The target was a transglutaminase-like domain-containing protein from Bacillota, possibly a single domain of it. Its site combined an acidic helical patch, neighbouring strands bearing tyrosine, isoleucine and arginine, and a rim of largely polar loops.

Target sequence: MRNQDIYDIAETFRAAILEAKYNRKFDRSDRMSNFPGGCCDDSCDLLAYYLFTTYDINTKQGNGIYRDNNPNNTTNHAWLVMDDGTIIDITINQFEFFSKYAEGVYVGKENSFYKHLEDYRIYENYDIMQDARLWNDYQIIMSSIVR

Starting minibinder, 94 residues: MASEEEVRAVRELARRVLEELGGGADYSSPEGSSKSDEELREELKVVIAIFEAVLKAMKAVGLFNSPEDKAVMRLLSKAANRLEFLRARARAAQ

Computed backbone of the complex, before any changes:
Amino acid sequence: MRNQDIYDIAETFRAAILEAKYNRKFDRSDRMSNFPGGCCDDSCDLLAYYLFTTYDINTKQGNGIYRDNNPNNTTNHAWLVMDDGTIIDITINQFEFFSKYAEGVYVGKENSFYKHLEDYRIYENYDIMQDARLWNDYQIIMSSIVR
Amino acid sequence: MASEEEVRAVRELARRVLEELGGGADYSSPEGSSKSDEELREELKVVIAIFEAVLKAMKAVGLFNSPEDKAVMRLLSKAANRLEFLRARARAAQ
Repeated sequence: MRNQDIYDIAETFRAAILEAKYNRKFDRSDRMSNFPGGCCDDSCDLLAYYLFTTYDINTKQGNGIYRDNNPNNTTNHAWLVMDDGTIIDITINQFEFFSKYAEGVYVGKENSFYKHLEDYRIYENYDIMQDARLWNDYQIIMSSIVR
Repeated sequence: MASEEEVRAVRELARRVLEELGGGADYSSPEGSSKSDEELREELKVVIAIFEAVLKAMKAVGLFNSPEDKAVMRLLSKAANRLEFLRARARAAQ
């Protein structure tokens, strides 16, 4: 599958999240109500399930520590990675490095942003079927996807 | 080089932190809490600092990418996401 096809799939899912957020479908106490901020982990878990169940695309989660010159900006960041190293990231808007990306989706090779994350790890995605909040969020998102 | 005793002590610390603070599901949901958003933010800062210290200790003794290390990192990720959510909510209320 080409990177452009993966990009279009991820962009469709991201757009469905934004539609759900705009229409206030996520509970106000749900981190997904603030997408893309404060929910990079949740967003990865949801997207990974979509990629696997709808397109048979297997991913793992990358997670690392973002730091810049302002210690108040220190946080974790989560993204998806395919077996061939392709990065899929739908929460890039929160970082100045990606300020030029109008659509908020990155699909491609590891760039300097990811290379400079500290202590990063790759691990298996969380099973959203085991989490009532995320499973409900998934149903909401899927109701917005038009095929 | 870390001694076997140091490795064992740090691994036990990580396991205890996971047991005592491993209510990670609670970090993803505000339900069941009577605390204000400000109280929660202050507690999350403390919990995050503890997780960061444990991760640093594990790295120093060669436990990076161990099962305990990955478990603590997952809790850190959820706590950090919740803290940012609460900060965003506070900004929206102003």

The binder lay mainly along its third helix, reaching from target R121 and Y123, past D41, to S29 and R31. All structures and binding effects here were model predictions, and experiments might show otherwise. Each mutant was built on and compared with the reference, the best design up to that point.

The first mutant changed P to D at position 30 and E to Q at position 52. The loop proline had rested against target S29, while the glutamate had no lasting partner. Predicted binding was reduced. No reliable pose emerged, so neither replacement could be singled out.

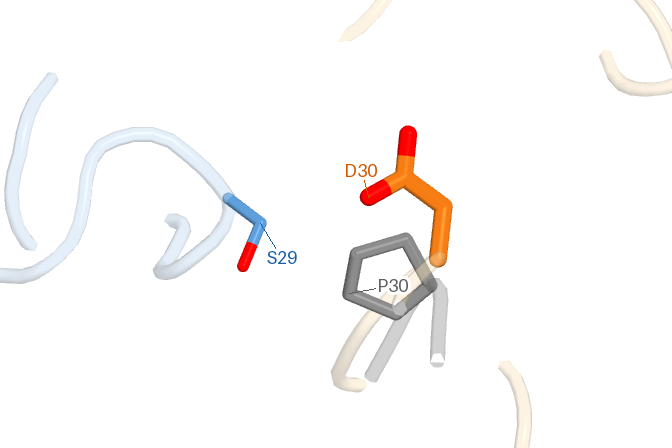
P to D at binder position 30 beside target S29, with the old side chain gray, the new one orange and the target blue. These views use one predicted model apiece and draw its polar contacts as dashes; the text goes by what most predictions agree on, which may be fewer bonds.

Next came M to D at position 73 and N to S at position 81. The methionine had lain against target I65 and R121, and the asparagine had hydrogen-bonded to target N76 and the backbone of C39 and C40. The pair was predicted to be deleterious. The binder could not be placed with confidence, though both shorter side chains may have fallen short of their partners.

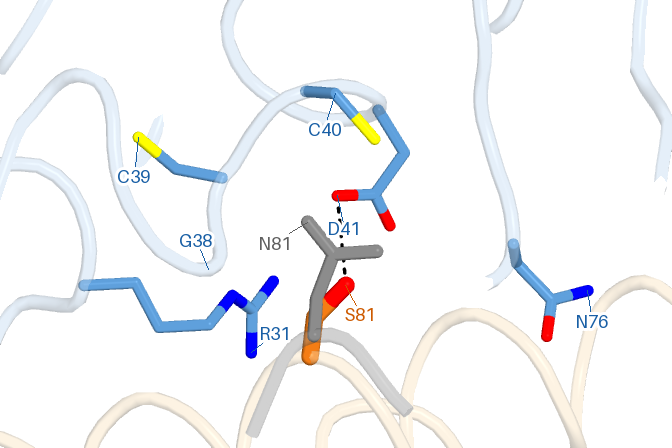
N to S at binder position 81, with target G38, C39, C40 and N76.

A to L at position 80 was combined with R to K at position 82. The alanine had grazed target T75 and N76, and the arginine target R31. The modelled interaction got much weaker. There was no dependable pose; leucine may have been too bulky for the alanine's space, but it was not tested alone.

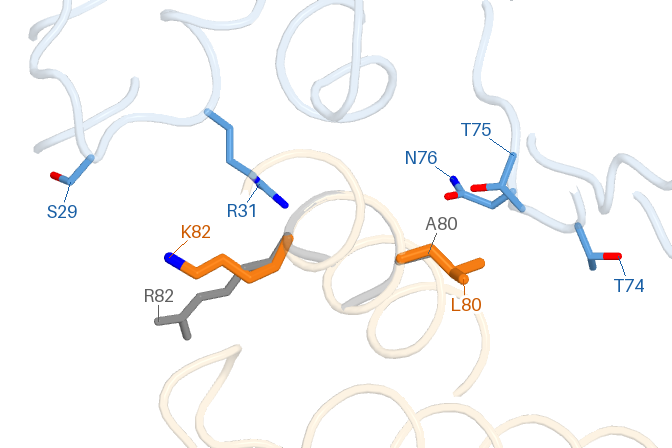
A to L at binder position 80 and R to K at 82, overlaid on the reference pose near target R31, T75 and N76.

Another mutant carried S to L at position 28 and M to Q at position 73. The serine's backbone had hydrogen-bonded to target R133, while the methionine had touched target I65 and R121. Predicted binding was reduced. Binder L28 found no stable partner, and Q73 traded the I65 contact for hydrogen bonds to target N63 and R121 and contact with Y123. Binder S77 and N81 lost bonds to target D41 and the C39–C40 backbone respectively, suggesting a less favorable seating of the helix despite other gains.

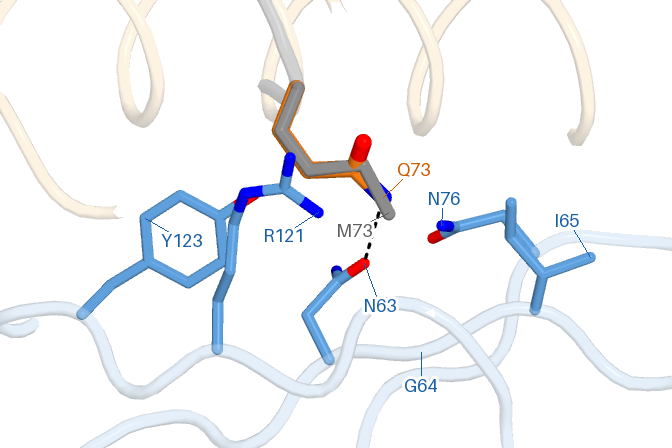
M to Q at binder position 73, with target N63, I65, R121 and Y123.

S to L at position 28 was then paired with R to M at position 82, altering the serine bonded to target R133 and the arginine that brushed target R31. Predicted binding was improved, and this became the reference. Binder M82 settled against target R31, L28 made no lasting contact, and binder D26 gained a salt bridge to target R133. Removing a positive charge beside R31 plausibly helped, although the replacements were not separated.

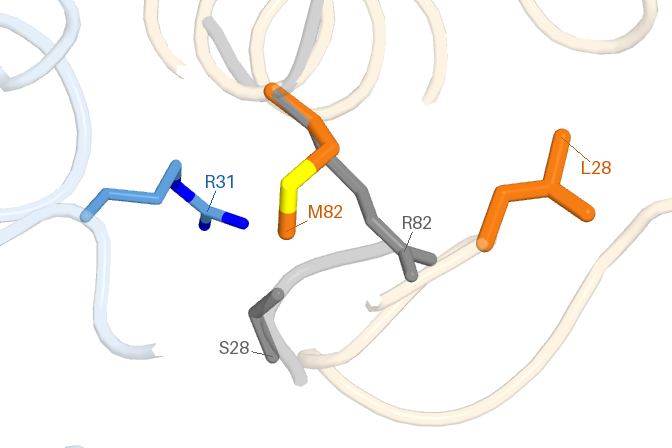
S to L at binder position 28 and R to M at 82, with target R31 and the old binder overlaid on the new pose.

K to R at position 59 came with R to Q at position 89. The lysine had lain against target D119 in a salt bridge, and the arginine had hydrogen-bonded to the backbone of target R28. Together they were predicted to be severely damaging. No trustworthy pose was available to explain this, but keeping the charge at 59 was not enough in this combination.

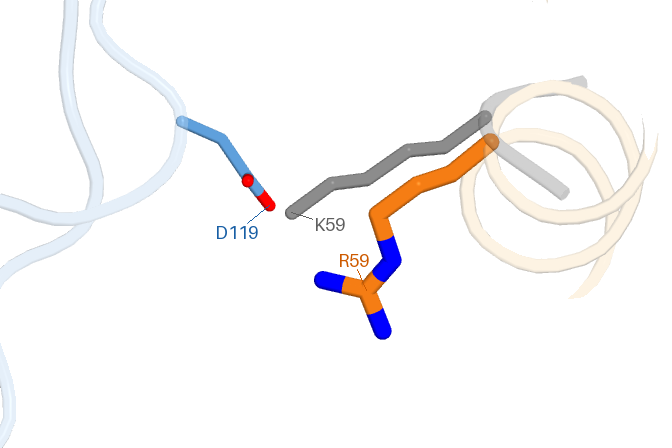
K to R at binder position 59, overlaid on the reference pose beside target D119.

A single replacement, K to L at position 59, altered the same partner of target D119. Predicted binding was greatly reduced. Leucine made no persistent contact, binder F64 came off D119, and binder D26 lost its bridge to target R133. The lysine's charge pair probably anchored this edge of the interface.

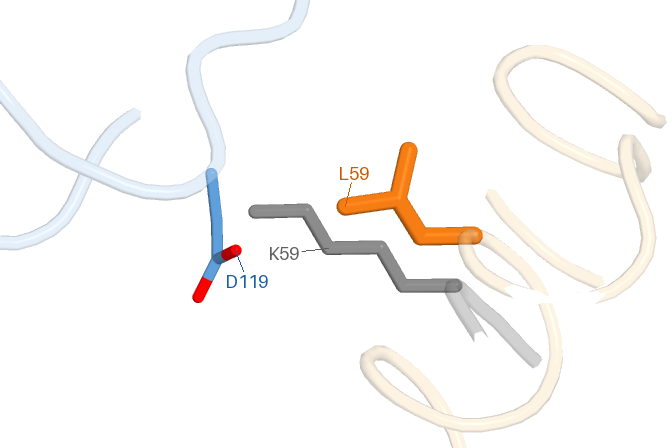
K to L at binder position 59, beside target D119.

K to Y at position 59 put an aromatic ring in place of the amine facing target D119. The modelled interaction became far weaker. The pose was uncertain, but the three results at this position suggested a need for both lysine's charge and its shape.

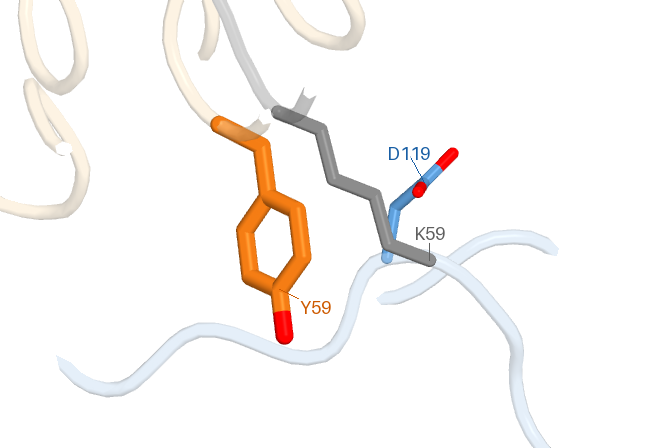
K to Y at binder position 59, beside target D119.

F to L at position 85 changed a residue nestled among target S29, D30, R31 and N34. This was predicted to be strongly deleterious. Leucine reached only S29 and R31, and binder N81 lost its bonds to the backbone of target C40 and D41. The broad ring probably both covered this surface and steadied the preceding helical turn.

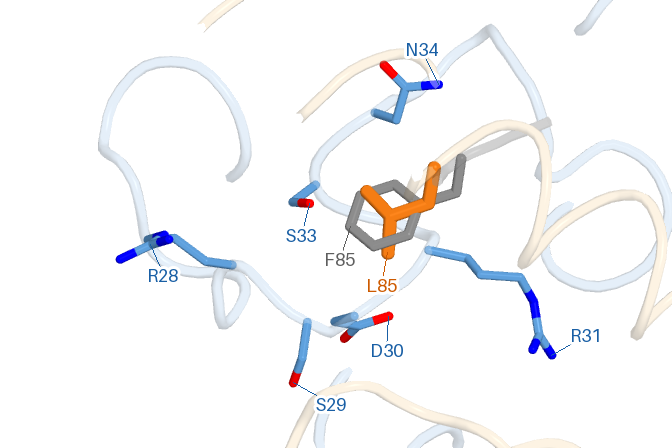
F to L at binder position 85, with target S29, D30, R31 and N34.

M to Q at position 82 replaced the methionine lying against target R31. The modelled interaction got stronger, and Q82 was carried forward. Glutamine hydrogen-bonded to R31, while binder M73 gained contact with target Y123. A neutral amide can accept a bond from arginine without repelling it, which may explain its advantage here.

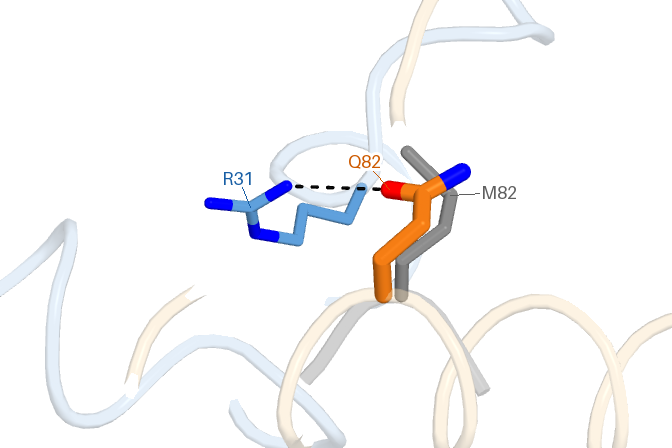
M to Q at binder position 82, beside target R31.

The next mutant had L to T at position 76 and R to W at position 89. The leucine had only skimmed target N76, and the arginine, in this reference, target R28 and S29. Predicted binding was essentially unchanged, so the reference stood. Threonine remained marginal, and tryptophan leaned on target R28, apparently too peripheral a contact to bring a net gain.

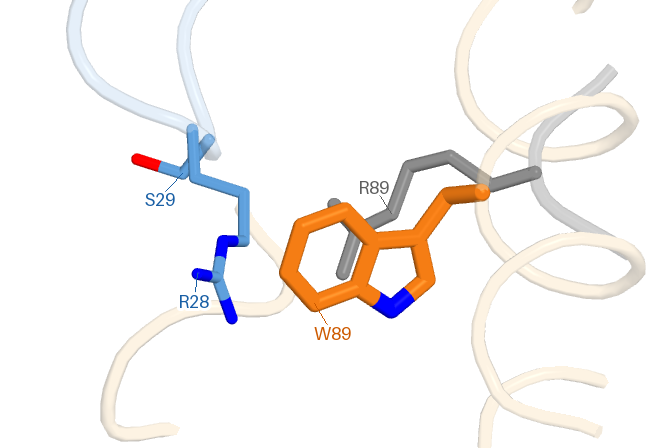
R to W at binder position 89, with target R28 and S29.

M to Y at position 73 was joined by F to E at position 85. The methionine had touched target R121 and Y123, and the phenylalanine target S29, D30, R31 and N34. Predicted binding was sharply reduced. No convincing pose resulted. Losing the ring at 85 was a likely contributor, given the leucine result, though tyrosine may have added to the cost.

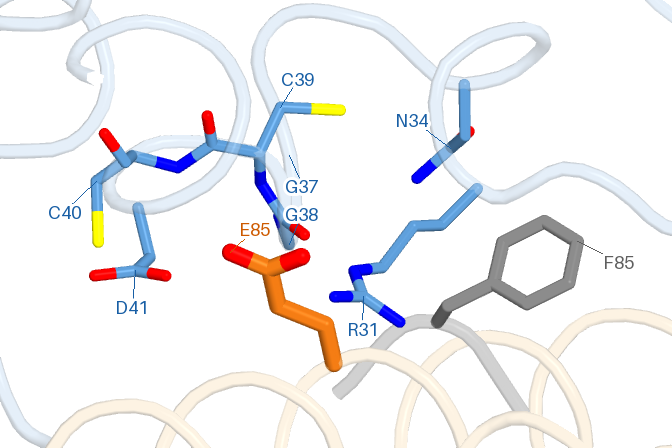
F to E at binder position 85, overlaid on the reference pose near target R31, N34 and G38.

P to Y at position 30 and K to V at position 70 changed residues resting on target S29 and Y123, respectively. The combination was predicted to be neutral and was not kept. Tyrosine found no regular partner, while valine still met Y123. Neither the proline's contact nor the lysine's charge therefore seemed essential.

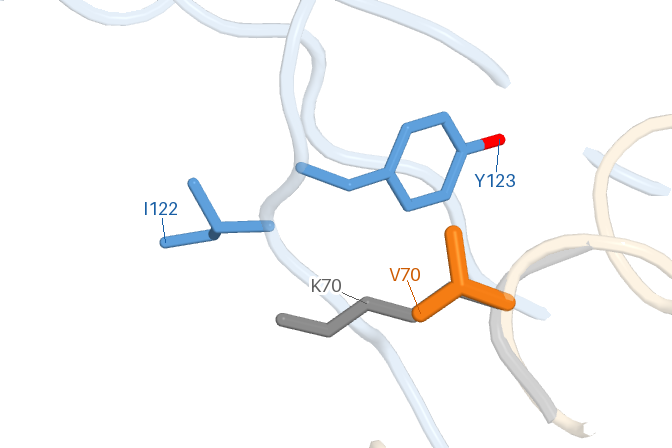
K to V at binder position 70, with target I122 and Y123.

L to D at position 55 accompanied K to W at position 78. The leucine had just reached target R121, whereas the lysine had formed salt bridges with target D41, D42 and D45 and lain against Y126. This mutant was predicted to be highly damaging. Its placement was unreliable, but forcing a bulky neutral ring into the acidic patch was a plausible cause, with the aspartate's share unresolved.

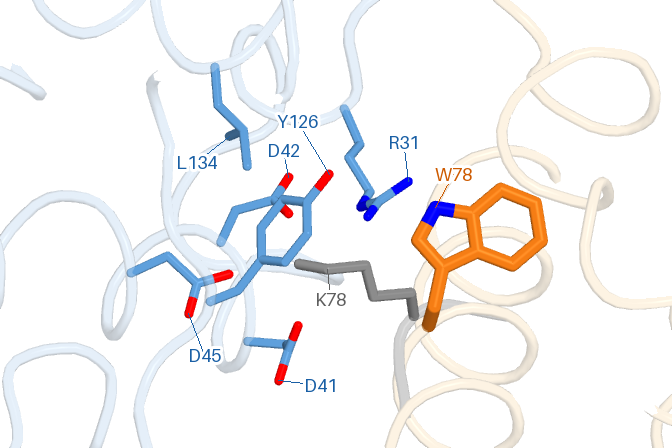
K to W at binder position 78, overlaid on the reference pose with target D41, D42, D45 and Y126.

L to E at position 55 was tried with M to N at position 73, changing the leucine at the fringe of target R121 and the methionine on R121 and Y123. The pair was predicted to be tolerated, leaving the reference in place. Glutamate formed a salt bridge with R121, while asparagine kept both of the methionine's partners and hydrogen-bonded to Y123. These polar gains may have offset the loss of hydrophobic surface.

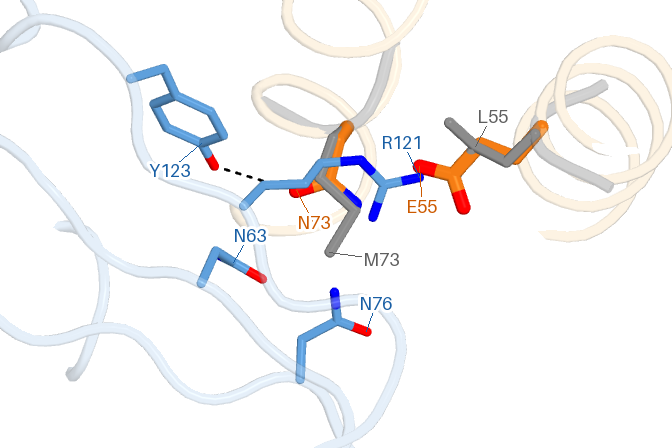
M to N at binder position 73 and L to E at 55, with target N63, R121 and Y123.

L to S at position 28 restored the starting residue, alongside L to R at position 76. The two leucines had made only glancing contact with target R31 and N76, respectively. The changes were predicted to be beneficial, and both entered the reference. Binder R76 lay along target I65 and hydrogen-bonded to target N76, binder S28 met target R133, and binder M73 gained target G64 and I65. Arginine's long stem and polar tip seemed suited to this mixed surface, although serine may also have contributed.

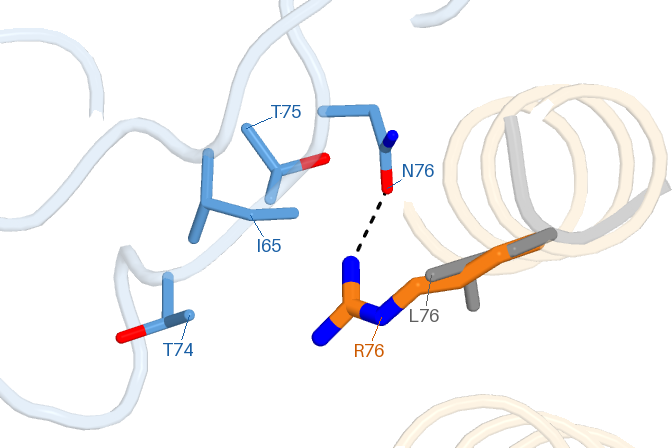
L to R at binder position 76, with target I65, T74, T75 and N76.

M to Y at position 73 was also paired with L to F at position 75. The methionine had sat among target G64, I65, R121 and Y123, while the leucine had no consistent target contact. The modelled interaction got weaker. Tyrosine bonded to the backbone of target N63 and D119 but gave up G64 and I65, and phenylalanine stayed off the target. A rigid ring may have fitted less well than flexible methionine, though an indirect effect from position 75 remained possible.

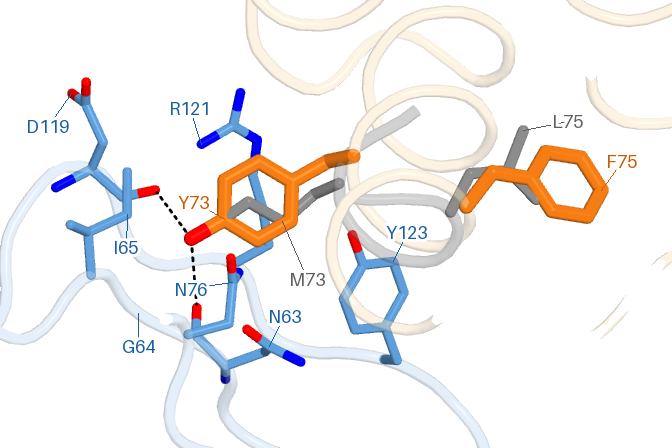
M to Y at binder position 73 and L to F at 75, with target N63, I65, D119, R121 and Y123.

The best design overall was the reference bearing S28, R76 and Q82: MASEEEVRAVRELARRVLEELGGGADYSSPEGSSKSDEELREELKVVIAIFEAVLKAMKAVGLFNSPEDKAVMRLRSKAANQLEFLRARARAAQ

It differed from the start only by L to R at position 76 and R to Q at position 82. Its predicted binding was greatly improved, and its interface was modelled with confidence.

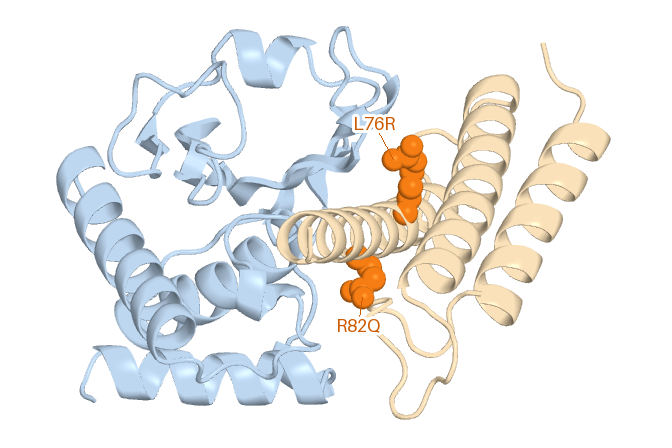
The final complex, with the target pale blue, the binder pale orange and side chains differing from the start as orange spheres.

The predictions favored a binder with lysine at 59 against target D119 and phenylalanine at 85 across target S29, D30, R31 and N34. They also preferred a neutral hydrogen-bond acceptor, glutamine, at 82 beside target R31. Single replacements supported all three choices. Evidence from paired replacements pointed, less firmly, to lysine at 78 for the acidic patch, arginine at 76 over target I65 and N76, asparagine at 81 for the target backbone around C40, and flexible methionine at 73, where asparagine was tolerated alongside binder E55. Binder positions 30, 70 and 89 appeared more accommodating. The predictions argued against replacing binder K59 or removing the ring of F85 and, more tentatively, against bulk at 80, tryptophan at 78, aspartate, glutamine or tyrosine at 73, and a positive charge at 82.